# Reshaping a minibinder against an Omnitrophica RNA methyltransferase

A tryptophan on one of the target's strands offers its broad indole ring to an approaching protein, with lysines and leucines along the surrounding surface. The target is an RNA methyltransferase from an Omnitrophica bacterium, possibly just one domain of it, and its partner is a 63-residue minibinder. All the structures and binding outcomes here are computed predictions, not measurements.

Target sequence: MALVEKLSYTPFEDLLYDKADKKRSFIFLDSINDPHNLGAIIRIAACFGDFAVVIHRHGSCEVNDTVMHVASGGENFIPVSIVNNIPNALIKAKKSGYWIVGTVVEEGEDINEVNLPFPICLVLGSEGKGIRHGIKKHLELKVSLPMRGAGLSFNVAMACAIFCHEISRQMTKGLRK

Starting binder: QSSYMSNEEKSRYMAEVLKRLEEKAEDEEDFLESAEEFRKKYLKLFKKGDVKEIRELFEEGLQ

In silico complex, binder last:
Amino acid sequence: MALVEKLSYTPFEDLLYDKADKKRSFIFLDSINDPHNLGAIIRIAACFGDFAVVIHRHGSCEVNDTVMHVASGGENFIPVSIVNNIPNALIKAKKSGYWIVGTVVEEGEDINEVNLPFPICLVLGSEGKGIRHGIKKHLELKVSLPMRGAGLSFNVAMACAIFCHEISRQMTKGLRK
Amino acid sequence: QSSYMSNEEKSRYMAEVLKRLEEKAEDEEDFLESAEEFRKKYLKLFKKGDVKEIRELFEEGLQ
């Protein structure tokens, strides 16, 4: 059985203050408690490559055999950090030039049309309750997936993949107008 | 006539402006207020997509 220290969590501040020319964008997980979703998100982030995943120590499921199996070793290709307080981590990120982008079901800017500032902290909320109130006040942009169908919401890992695809696409483009 | 500013370039300029604001600030609250003001101005210009205005904003912040 894998132990938490065997996953080699990277301190968030080490990533945040890294002087590398190309900065990773962060995926912050607010109350993602299902190991299948956590493993899938790690795998998605690893496939795109320019992300780090940040989990909340007290609001995340434990990293267990299910998470590692679903992630397919993705945790070895991108940093995974654990923080005690998401709001405090977001404040530190703002001070370092990161932009806080929240995902919302309704009333966000269409991810397909919005021009994103970089680097970003993408905050994913739970499927039912969305992003917690204490985190909402730190959001600088809110983005949504356009949905014209059945009034359902995407599974959070599926939503993550769609957001990461667009974020990855925009990371290399810059501002052209 | 097009102009271009990479995400890395914008990130470097923003980080440098924030560093200078921190150095000028009397305390953390003063820094946070000035940083928030600058970032809000930047975001408004960024949403317009006008690279010239963004460059001018960074130039002012770096003085």

That tryptophan is the target's Trp99, and in the starting model the binder surrounds it with Met14 from helix 1 and Arg39, Tyr42 and Leu43 from helix 2. Earlier in helix 2, Glu28, Phe31 and Leu32 gather around the target's Lys95. A short binder strand pairs through Met5 with the target's Leu175, which also meets the binder's Phe46, Val51 and Ile54. Each variant is made from the working design, the best so far, and compared with it.

## 1. F31Y

With the F31Y swap, the binder is predicted to bind more loosely. Phe31 in helix 2 lies against the target's Lys95, and tyrosine does the same. The added hydroxyl finds no hydrogen-bond partner on the target and may be costly to desolvate, though the contacts show no clear cause. Phe31 stays.

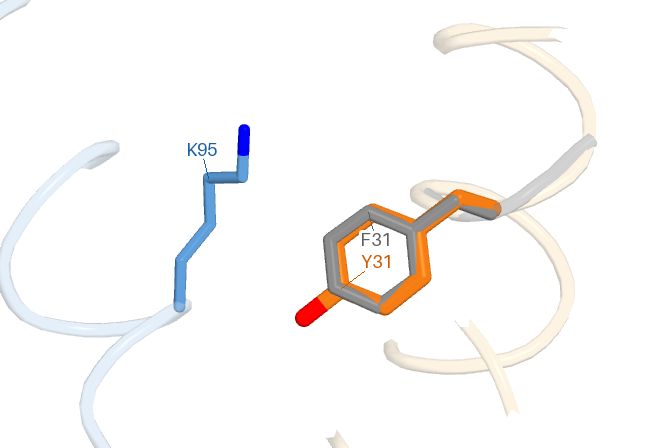
F31Y beside the target's Lys95, with the old side chain in gray, the new one in orange and target residues in blue. These views use one predicted model apiece and draw its polar contacts as dashes; the text counts only contacts that most of the models share.

## 2. R39I

Relative to the working design, R39I makes a far poorer predicted binder. From helix 2, Arg39 hydrogen-bonds to the target's backbone at Lys94 and Tyr98, rests against Lys94 and Trp99, and forms a salt bridge with Glu140. Isoleucine has neither the reach nor the polar groups for this, and the variant cannot be placed reliably on the target. Arg39 looks like an anchor, and it is kept.

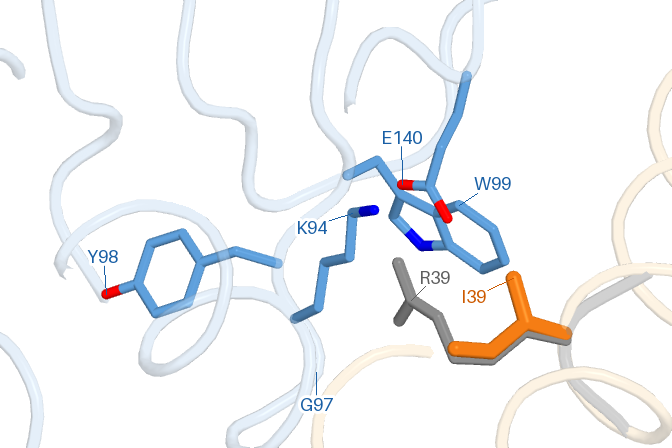
R39I overlaid on the earlier design's pose, with the target's Lys94, Gly97, Tyr98, Trp99 and Glu140.

## 3. S6N

With S6N, the binder is expected to bind much as before. Ser6, on the binder's strand, only grazes the target's Gly174, and asparagine makes no lasting contact. The binder's Asn7 loses its hydrogen bond to the backbone of the target's Met171, among other small losses, apparently at little cost. The swap is not kept.

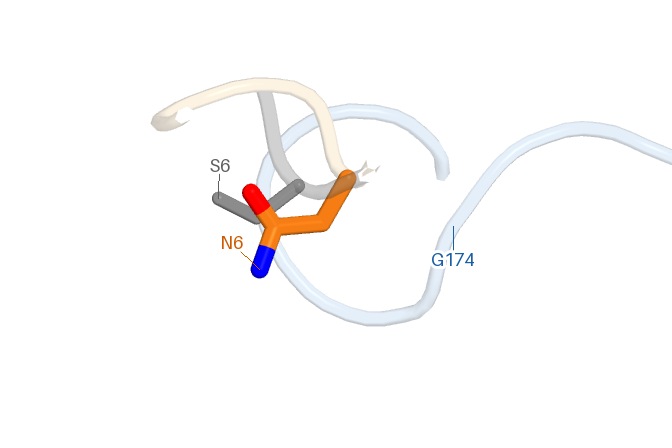
S6N near the target's Gly174.

## 4. L18S

Predicted affinity falls steeply with L18S. Leu18 in helix 1 merely brushes the target from Lys94 to Gly97, and serine still brushes Lys95, so direct contacts hardly explain the drop. Leucine may help hold the binder's own helices together, a job for which a small polar residue is poorly suited. Leu18 stays.

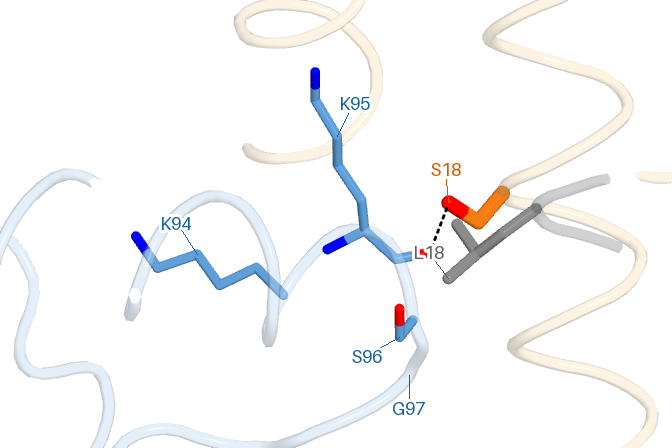
L18S facing the target's Lys94, Lys95, Ser96 and Gly97.

## 5. S3N

The model suggests that S3N enhances recognition of the target. Ser3, in the binder's opening loop, has a glancing contact with the target's Lys177. Asparagine has no stable partner in this model, and the neighbouring Tyr4 stops leaning on the target's Gly174. The contacts leave the gain unexplained, but Asn3 enters the working design.

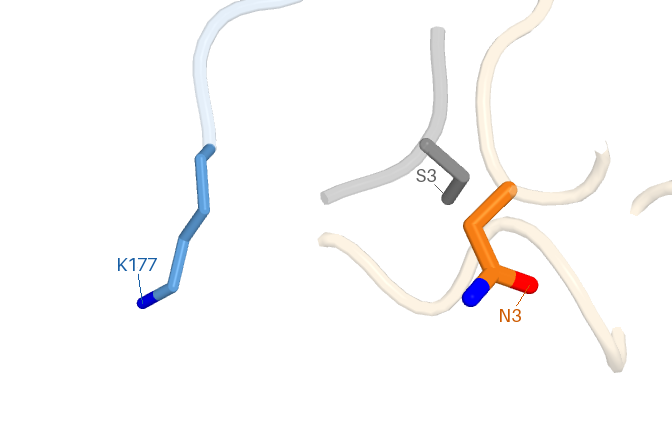
S3N near the target's Lys177.

## 6. A15R

The computed outcome for A15R is a gain over the working design. Ala15 in helix 1 scarcely reaches the target's Ser96, whereas arginine extends to a target loop, forming a salt bridge with Asp21 and lying along Lys23. Elsewhere, the binder's Tyr4 and Lys10 settle against the target's Arg176 and Leu175, respectively. The benefit could come from the new loop contacts or from this wider adjustment. Arg15 is carried forward.

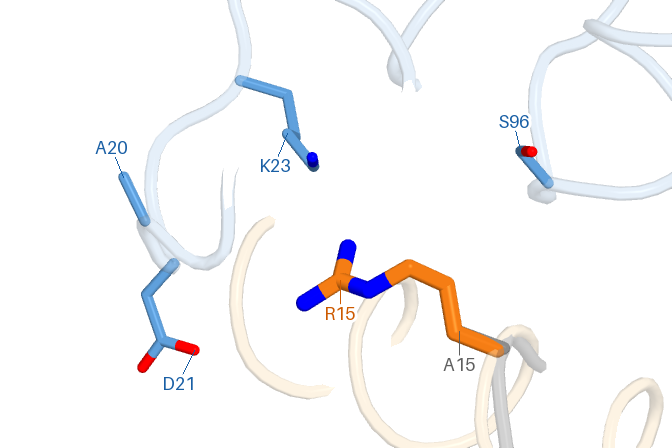
A15R with the target's Ala20, Asp21, Lys23 and Ser96.

## 7. Y42L/V51A/I54Q

Once Y42L/V51A/I54Q is introduced, the modelled binding is looser. Leucine at position 42 in helix 2 still meets the target's Trp99. In helix 3, however, Val51 and Ile54 both covered the target's Leu175, and neither short alanine nor polar glutamine does so. Leu175 also loses its backbone hydrogen bond with the binder's Met5. Uncovering that leucine is a plausible cause, although the swaps cannot be judged separately. None is kept.

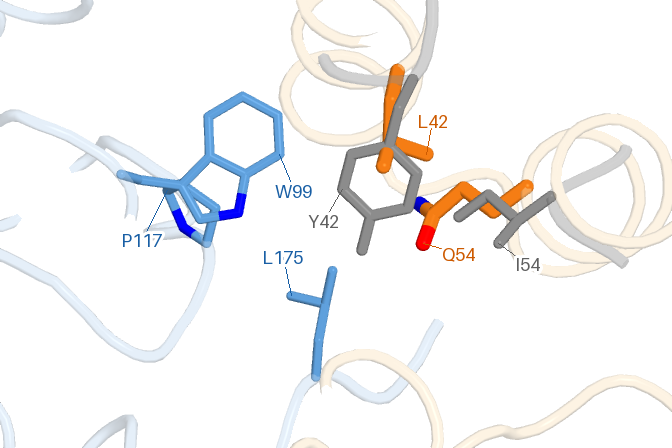
Y42L and I54Q with the target's Trp99, Pro117 and Leu175.

## 8. F46A

Compared with the working design, F46A gives a poorer binder in the prediction. The Phe46 ring in helix 2 spreads across the target's Asn115, Leu116 and Pro117, while alanine only just reaches Asn115. The binder's Lys47 picks up contacts with the target's Asn115 and Leu141, but these seem not to make up for the missing ring. The swap is dropped.

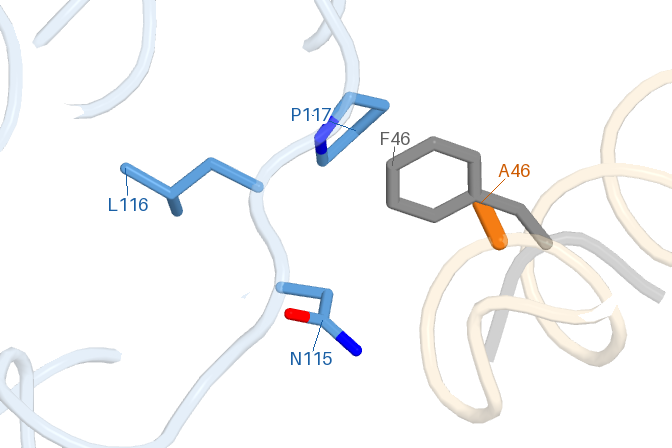
F46A against the target's Asn115, Leu116 and Pro117.

## 9. S2P/K10M/F46H

With S2P/K10M/F46H, the binder is expected to bind more avidly. His46 preserves the ring contacts with the target's Asn115, Leu116 and Pro117, touches Leu175, and hydrogen-bonds to the backbone of Leu116, which a phenyl ring cannot do. Met10 in helix 1 lies against the target's Leu175 as lysine did, but without a charge. Position 2, in the opening loop, has no persistent contact before or after.

The binder's Tyr4, Asn7 and Lys47 also gain hydrogen bonds to the target's Gly174, Lys173 and Asn115, respectively. Histidine offers an appealing explanation, but the credit belongs to the set, and all three swaps go forward.

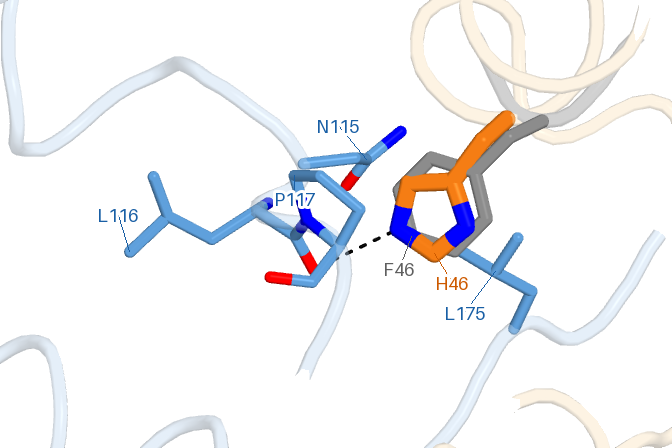
F46H with the target's Asn115, Leu116, Pro117 and Leu175.

## 10. E8M/F31Y/Y42K

Predicted affinity is essentially unchanged by E8M/F31Y/Y42K. Met8 in helix 1 rests on the target's Asp21 and Lys22, which glutamate only skimmed. Tyr31 keeps the contact with the target's Lys95, and Lys42 takes over from tyrosine against Trp99, presumably through its methylene chain. F31Y alone was unfavourable in an earlier background, so opposing effects may be cancelling. The working design stands.

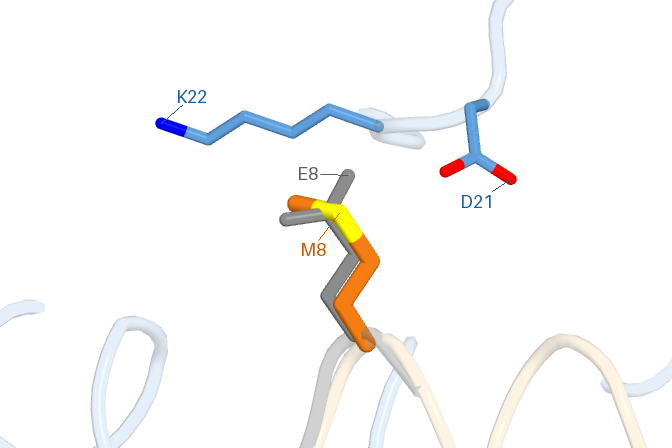
E8M beside the target's Asp21 and Lys22.

## 11. Y4S/R12K/H46I

The model indicates that Y4S/R12K/H46I hinders recognition. Tyr4 on the binder's strand lies across the target's Gly174, Leu175 and Arg176 and hydrogen-bonds to the Gly174 backbone; serine retains only Arg176. Ile46 still meets the target's Pro117 and Leu175 and makes a backbone hydrogen bond to Asn115, but histidine's bond to Leu116 is gone. Position 12 in helix 1 has no regular partner either way. Losing either ring could account for the decline, and the variant is set aside.

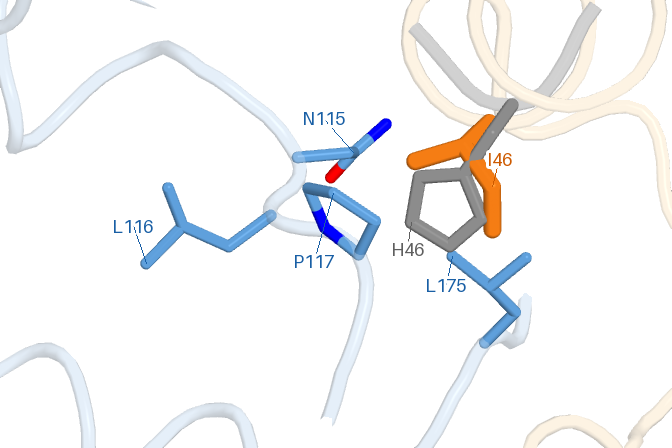
H46I with the target's Asn115, Leu116, Pro117 and Leu175.

## 12. L32E

Against the working design, the computed result for L32E is a wash. Glutamate in helix 2 keeps leucine's contact with the target's Lys95 and adds a salt bridge to it. Surface ion pairs often repay little more than their desolvation cost, and this lysine already pairs with the binder's Glu28, which may be why nothing is gained. Leu32 stays.

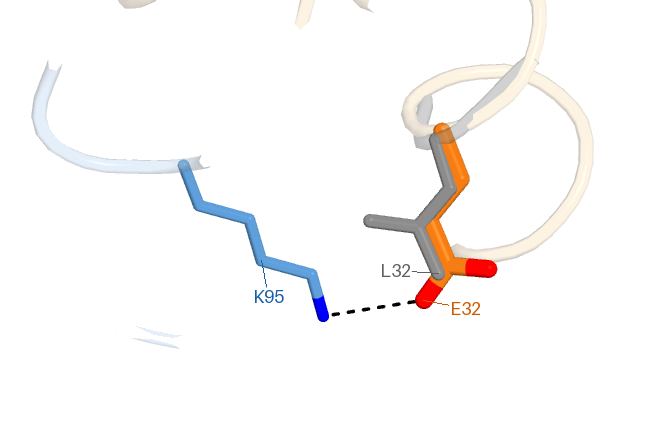
L32E beside the target's Lys95.

## 13. L32W

With L32W in place, the binder is predicted to hold the target about as tightly as before. The indole reaches beyond leucine's partner, the target's Lys95, to Ile91 and Lys94, and the binder's Glu22 gains a salt bridge with Lys95. Covering more of this target helix seems to bring no net benefit, and the swap is not kept.

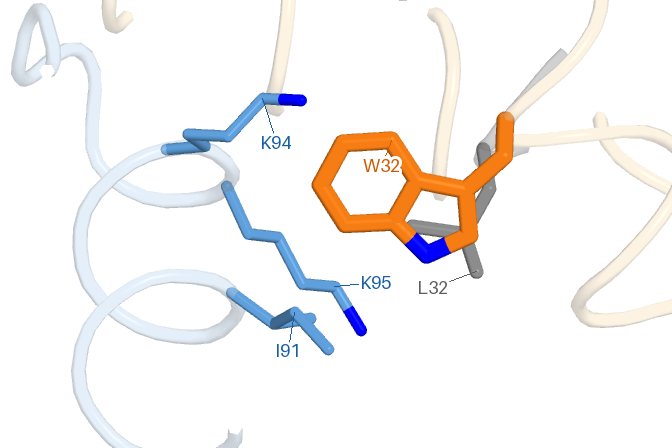
L32W against the target's Ile91, Lys94 and Lys95.

## 14. M14F

M14F yields a modelled binder equivalent to the working design. Phenylalanine in helix 1 keeps methionine's contact with the target's Trp99 and also touches Gly97. A flexible hydrophobic chain and an aromatic ring appear to serve about equally well beside the indole. Met14 remains.

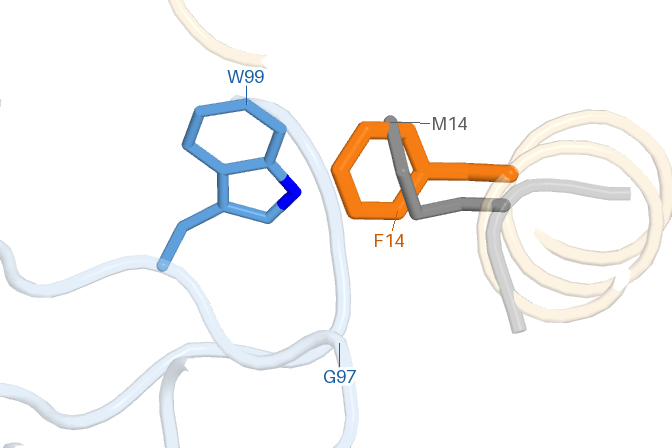
M14F next to the target's Gly97 and Trp99.

## 15. E8S

With E8S, binding is expected to stay much as it is. Glu8 in helix 1 sits at the fringe of the target's Asp21 and Lys22, and serine keeps only a faint contact with Lys22. Removing the charge matters little, which suggests a peripheral position. Glu8 is retained.

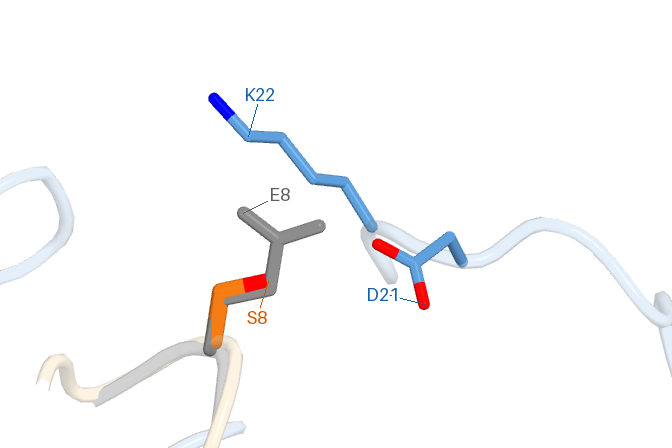
E8S near the target's Asp21 and Lys22.

## 16. R15V

Computed affinity shows no real departure from the working design with R15V. In the current model, Arg15 lies along the target's Lys23 and hydrogen-bonds to the Asp21 backbone, without the earlier salt bridge. Valine gives these up for a light touch on Ser96. The loop contacts therefore seem dispensable in this background, and the earlier gain over alanine need not reflect a requirement for charge. Arg15 stays.

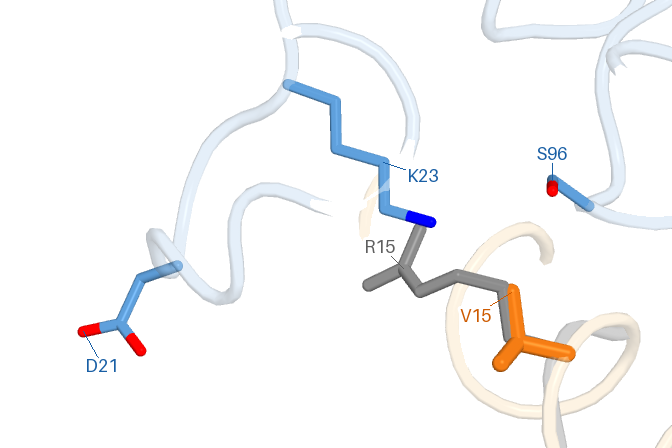
R15V with the target's Asp21, Lys23 and Ser96.

## 17. K47L

According to the model, K47L has little effect on recognition. Leucine in helix 2 loses lysine's salt bridge with the target's Glu109 but keeps the backbone hydrogen bond to Asn115 and the contact with Leu141. Neither retained interaction needs a charge, and the ion pair appears to contribute little. Lys47 remains.

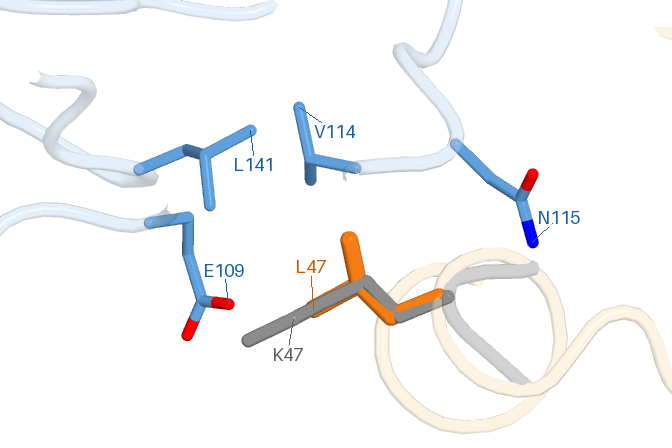
K47L among the target's Glu109, Val114, Asn115 and Leu141.

## 18. L32I

The predicted outcome for L32I is neither a gain nor a loss. Isoleucine meets the target's Lys95 just as leucine does. Together with glutamate and tryptophan, it suggests that this position accepts quite different side chains. The swap is not adopted.

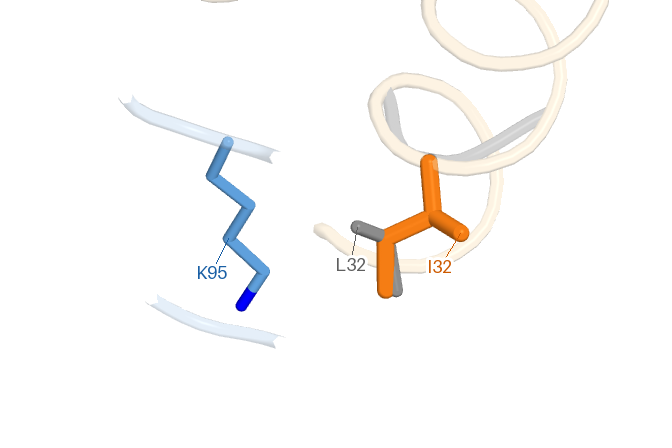
L32I beside the target's Lys95.

## The resulting design

The best design overall is variant 9, which carries S2P/S3N/K10M/A15R/F46H. It is predicted to bind far better than the starting design, and its interface is modelled with confidence.

Final binder: QPNYMSNEEMSRYMREVLKRLEEKAEDEEDFLESAEEFRKKYLKLHKKGDVKEIRELFEEGLQ

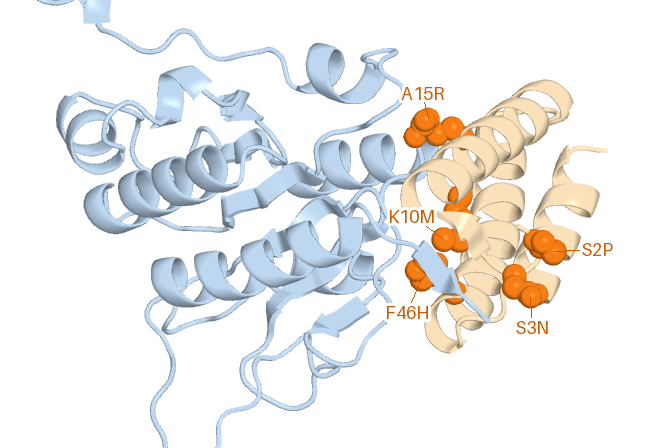
The whole final complex, with the target in pale blue, the binder in pale orange and the side chains that differ from the start as orange spheres.

## What this target wants from a binder

The predictions favor arginine at binder position 39, where it reaches the target's backbone, Trp99 and Glu140 at once. They also favor leucine at 18, possibly to support the binder's fold. Isoleucine at 39 and serine at 18 bring the largest predicted losses and are the swaps most worth avoiding.

The target's Trp99 is covered by nonpolar surface from binder positions 14, 42 and 43, with methionine or phenylalanine acceptable at 14. Against the target's Asn115 to Pro117 loop, the models favor a ring at binder position 46: phenylalanine does better than alanine, and histidine adds a hydrogen bond in the best design. Around the target's Leu175, they favor strand pairing through the binder's Met5, tyrosine at 4, and hydrophobic side chains at 10, 51 and 54, although the evidence for those side chains and for histidine comes from combined swaps.

At the binder's edges, the predictions prefer asparagine to serine at 3, and arginine to alanine at 15, where valine later does as well. Tyrosine at 31 is unfavourable on its own, so phenylalanine is the safer choice. Positions 6, 8, 32 and 47 tolerate the swaps tried, and neither adding a salt bridge at 32 nor removing one at 47 appreciably changes predicted binding.